# Designing a minibinder against a Fictibacillus DinB-like protein

Target, a DinB-like domain-containing protein from Fictibacillus: MEEGLSLYQDILLKQLAAFRHNTLSVVEGVTEEMADIVPEGFNNNIRWQLGHIYLDQYDWLYHKINEDSPVPKHYRELFGYGTRPSDWKLSPPTLDELKNRLADQVDHIKEHFGRRLDEELESPAELGMNTFAEILPRTFYHEGMHTGHIIALKKAMNAEQHASL

Starting binder, 68 residues: SMSEEEIRLRAERAALLARRAAVRQQIAAVAANPNGGDDLEQFELQQMLRDVNYDLSQVEKRLAELAQ

Modelled complex:
């Protein structure tokens, strides 16, 4: 337990790290070629999902404070809601870049927000959320949905591969 | 002259209205995808729209109270 953190702050940061570890473990063994497959019935792929998780995490933490988000500006055009790989006009990042950014994001959040989790925002976020500690569980929910979607993408790819043989 | 609370609420309402417009635009973009009706993004955006509408109703209620 880090000095100066409450028990609840420490648990939130441990959960952040654990959930991100789960996301990264789901894509172990995914190749660049697999990451670009958009299976029948889907509109995006694993590369998009990883970028979207990264983008959304910072969007939630930064949208109610007057600080610059670390998100590369072009990531919104690639991974924002309503975007899709078939419409990409910029080269997307590699899987290694996405995995490194996703891992580094945990460290950034711990370093930048870890002692500020109970700091009040200048104006409330959605549904009256007023601190970073209140925002983080919403981001855990979001990441979990998209990790499940990655599992579904992998299953769909495997089914298509077997059927086309 | 408007109170500090009314100034903050009007600014919040403006920000919420802009967010609602952006969410509606994103819903339309997702719905245009071939599988948009069943997409996870559509589910998430509809939830965001409900949240924005709830927050707007609370701001409008408070503004109406201040106008009395």

The site combined a helical surface, including the target's W48, H142, M145, H146 and H149, with loops around its N43, Y81 and L127. The binder met it with two helices and their connecting loop. All structures and binding outcomes here were computed, not measured. Each mutant was made from the template, meaning the best binder so far, and compared with it.

## Around the target's Y81 loop

Versus the starting template, the N33W mutant was predicted to be the stronger binder. In the binder's loop, asparagine had touched the target's N43 and hydrogen-bonded to its R84. Tryptophan gave up that bond but lay across the target's N43, G82, T83 and R84, while the binder's P34 backbone gained a hydrogen bond to N43. The broad ring plausibly repaid a few contacts lost elsewhere, and it was kept.

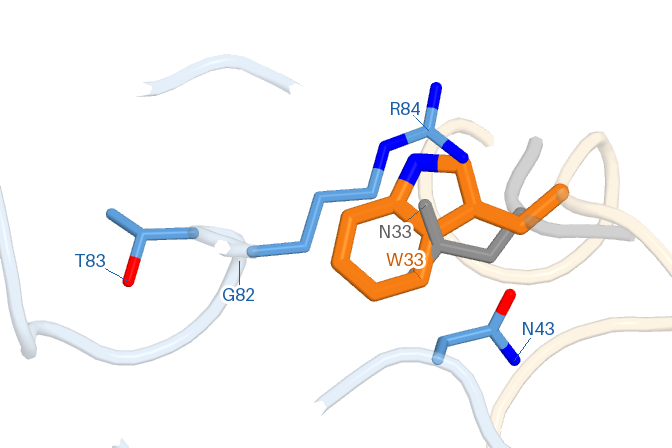
N33W beside the target's N43, G82, T83 and R84, with the old side chain gray, the new one orange and target residues blue. Here and below, any dashes link polar atoms that lie close in one sampled model; the text goes by what most predictions agree on, which may be fewer bonds.

With Q26L+M48K, the binder was predicted to bind more tightly. On the first helix, leucine settled against the target's Y81, which glutamine had only grazed in the template. On the second, lysine retained methionine's contact with that tyrosine. A nonpolar leucine suits an aromatic face, but neither edit was tested alone. Both entered the template.

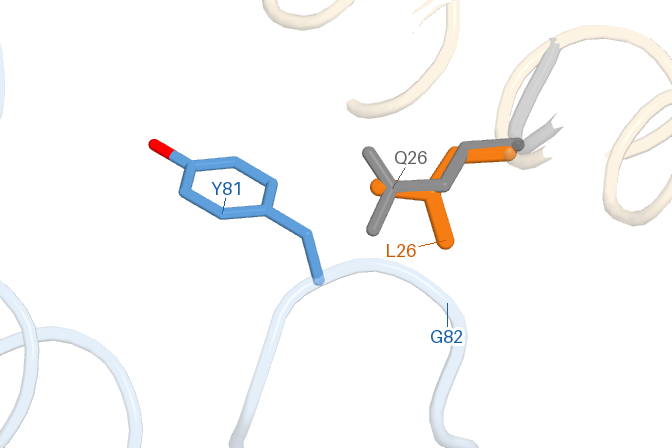
Q26L with the target's Y81 and G82.

E41A matched the template in predicted binding and was not adopted. Alanine, on the second helix, lost glutamate's hydrogen bond to the target's G82 backbone and made no steady contact. The bond may have been worth little once the cost of drawing a charge out of water was paid.

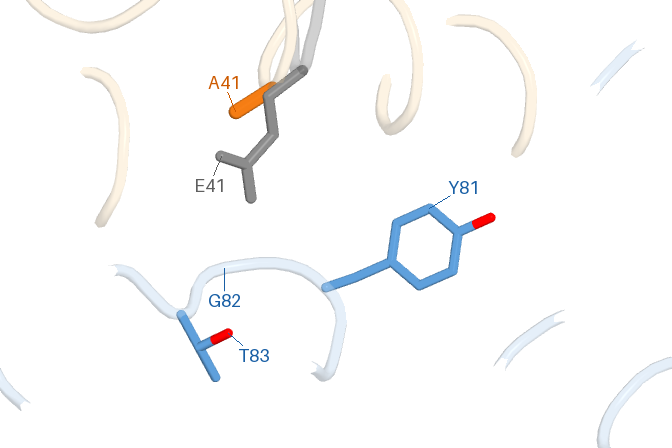
E41A near the target's Y81, G82 and T83.

L26T+D38E+E41D gave a worse binder in the predictions. In the binder's loop, E38 reached further than aspartate, touching the target's F42 and hydrogen-bonding to its H149 and N43 backbone. However, threonine only brushed the target's Y81, and the shorter D41 lost the bond to its G82. Those losses may have outweighed the gains, though no single edit could be blamed.

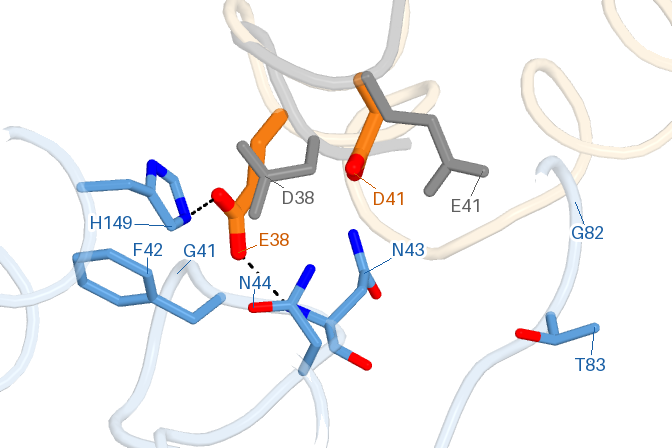
D38E and E41D among the target's G41, F42, N43, N44, G82, T83 and H149.

The computed verdict on L26M was reduced binding. Methionine still rested against the target's Y81, but the binder's E41 lost its bond to the target's G82. Leucine's branched, less flexible shape may have fitted this spot better.

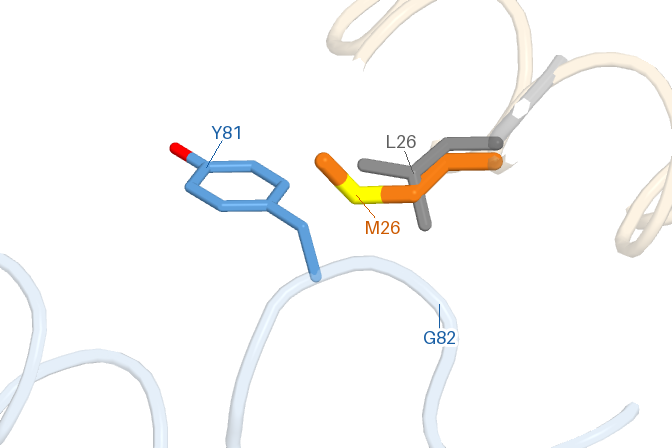
L26M beside the target's Y81 and G82.

Our calculations indicated that L45M was neutral toward complex formation. Methionine preserved this second-helix position's contact with the target's Y81. New hydrogen bonds from the binder's D39 and E44 brought no net benefit, and leucine stayed.

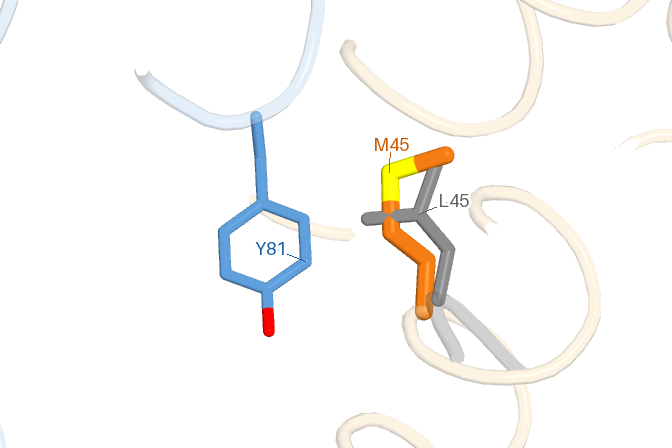
L45M with the target's Y81.

Versus the template, L45W was predicted to be the weaker binder. Tryptophan also met the target's Y81, and the only contact lost was between the binder's D55 and the target's E126. That explained little, though the tolerance of leucine and methionine suggested the ring was too bulky.

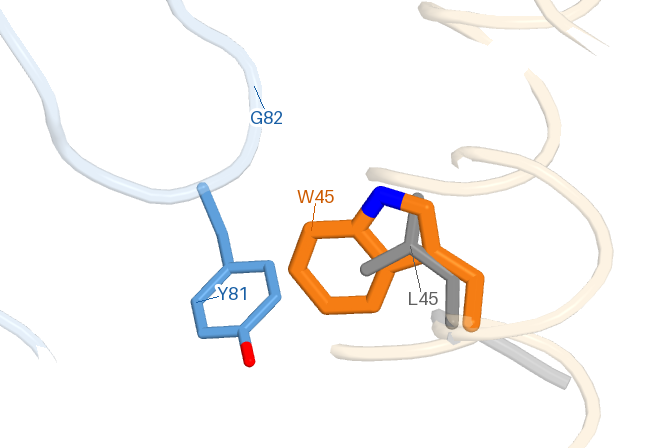
L45W next to the target's Y81 and G82.

With E41Q, the binder was expected to hold the target more tightly. Glutamine kept the bond to the target's G82 backbone, added one to its T83 backbone and touched its W48. Elsewhere, the binder's G37 backbone bonded to the target's N43, and its E44 to the target's Y81. An amide has glutamate's reach without its charge and can donate hydrogen bonds, which probably suited this backbone-lined spot. The edit was carried forward.

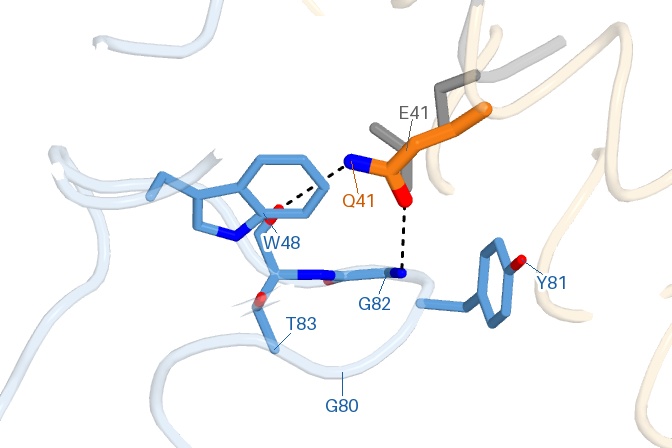
E41Q among the target's W48, G80, Y81, G82 and T83.

## The target's E126 and the binder's loop

R19H stood level with the template in the calculations. This first-helix arginine had formed a salt bridge with the target's E126 in the starting model, but in the template it lay near the target's like-charged K64. Histidine made no steady contact, perhaps shedding attraction and repulsion alike, and was not retained.

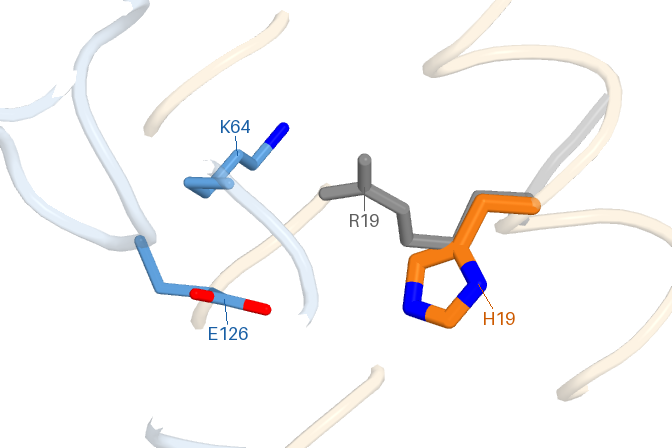
R19H near the target's K64 and E126.

A18E+W33N+P34G produced a worse predicted binder. Position 18, on the first helix, stayed clear of the target, and glycine preserved proline's backbone bond to the target's N43. Asparagine regained the bond to the target's R84 but gave up the ring's coverage of N43, G82 and T83. This agreed with the earlier gain from tryptophan, although a floppier loop could also have contributed.

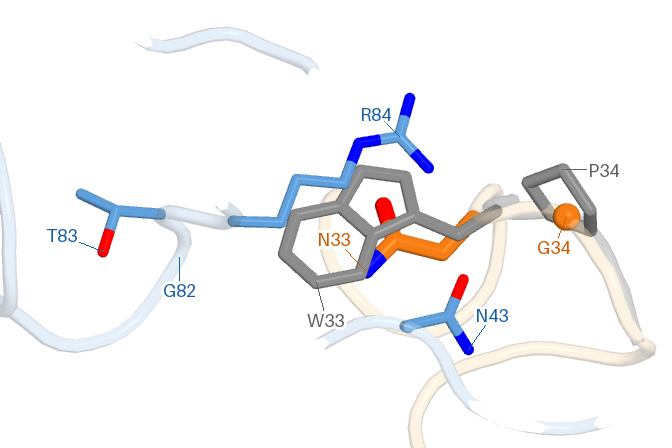
W33N and P34G with the target's N43, G82, T83 and R84.

The verdict on E12Y+D51A was unchanged predicted binding. On the first helix, tyrosine reached the target's P124, where glutamate had made no steady contact. On the second, alanine still touched the target's E126 and L127 but lost aspartate's salt bridge to its R138. Either the effects cancelled or both were small, and neither edit was kept.

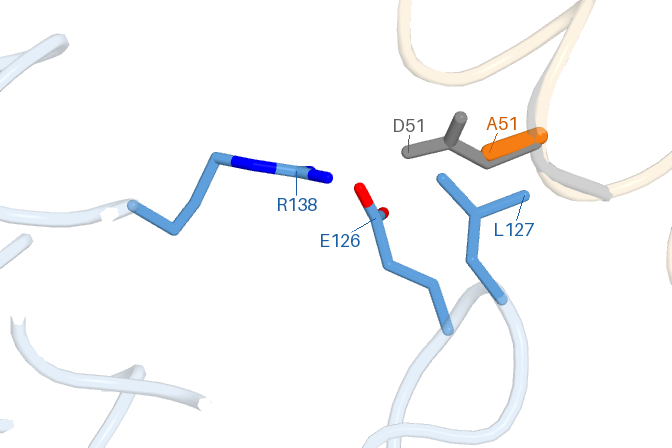
D51A beside the target's E126, L127 and R138.

Our calculations indicated that R19H+D51N neither helped nor hindered complex formation. Histidine again made no steady contact. N51 traded the salt bridge for a hydrogen bond to the target's E126, while the binder's Q47 bonded to the target's R138. Since R19H alone had been neutral, the charge at position 51 seemed dispensable. The template stood.

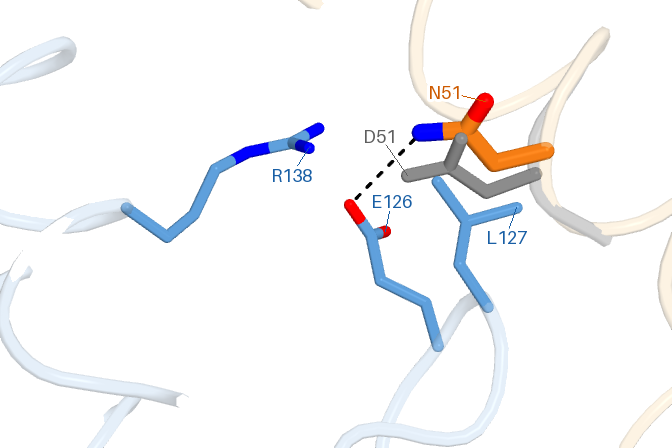
D51N beside the target's E126, L127 and R138.

## The binder's periphery and the target's G82

Versus the template, Q46R was predicted to be an equally good binder. Neither side chain at this second-helix position made steady contact with the target, so the added charge had no evident partner. It was not adopted at this point.

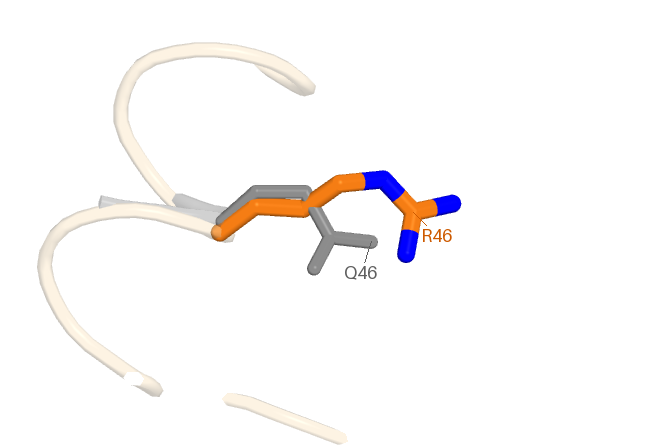
Q46R, with no target residue close enough to be drawn.

With E6Q+A29K+Q46R, the binder was predicted to bind more tightly. Positions 6 and 46 remained off the interface. On the first helix, lysine spanned a gap that alanine could not, touching the target's G82 and hydrogen-bonding to its backbone. A29K was the likeliest contributor, but it was never isolated, and all these edits made the binder more positive. They were carried forward together.

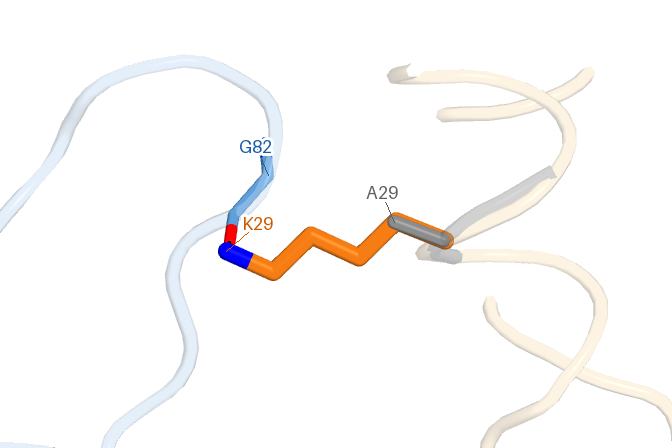
A29K with the target's G82.

W33R fell far short of the template in predicted binding. Arginine hydrogen-bonded to the target's G82 and T83 backbone, but placed a positive charge beside its R84. The binder's N35, G37 and D38 also lost their respective contacts with the target's G41, N43 and N44. Repulsion and loss of the broad ring probably unseated the loop.

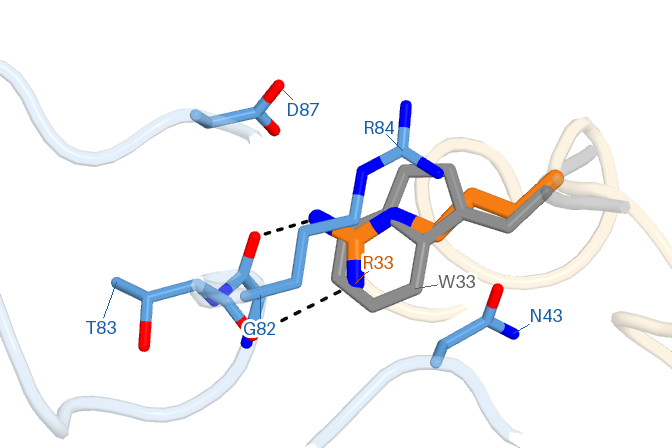
W33R among the target's N43, G82, T83, R84 and D87.

Q41D+D55S gave a much worse binder in the calculations. Serine, on the second helix, kept aspartate's bond to the target's L127 backbone. D41 bonded to the target's N43 but abandoned its W48, G82 and T83, and the binder's G37, D38 and L40 lost contacts too. A short, charged residue at 41 was the likelier cause, though aspartate there was only tested alongside other edits.

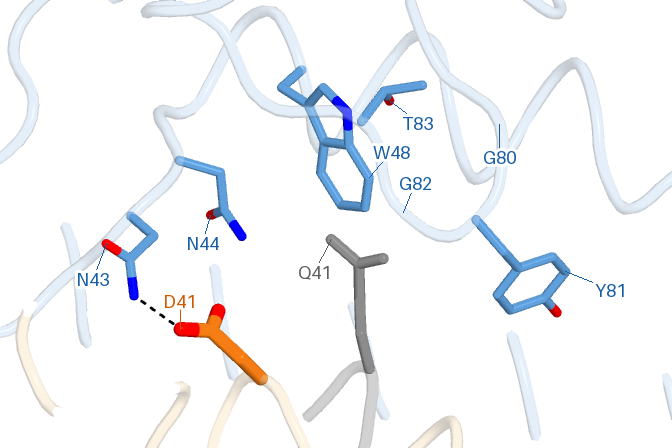
Q41D among the target's N43, N44, W48, G80, Y81, G82 and T83.

## What the target wants

The best design carried E6Q+Q26L+A29K+N33W+E41Q+Q46R+M48K. It had a confidently modelled interface and was predicted to bind far better than the start.

Final binder: SMSEEQIRLRAERAALLARRAAVRQLIAKVAAWPNGGDDLQQFELRQKLRDVNYDLSQVEKRLAELAQ

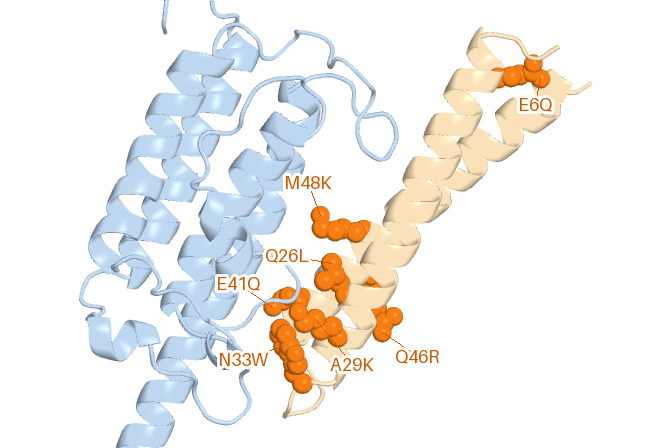
The whole final complex, with the target pale blue, the binder pale orange and side chains that differ from the start as orange spheres.

The predictions favored a close fit around the target's Y81–R84 loop. On the binder, that meant a broad aromatic ring at 33, a long neutral amide at 41, leucine at 26 and a medium-sized nonpolar residue at 45. Lysines at 29 and 48 also met this loop, though both arrived with other edits.

The binder's L40, F43 and E44 covered the target's helical surface around M145, with E44 hydrogen-bonding to the target's Y81, H142 and H146. The binder's Y54 rested on the target's L127. None of these was varied, so their importance was inferred from contacts alone. Binder positions 19, 46 and 51 tolerated the replacements tried.

The predictions argued against arginine at binder position 33, methionine at 26, tryptophan at 45 and, less certainly, aspartate at 41. They rewarded new hydrogen bonds only in some mutants, apparently those in which shape and charge also suited the site.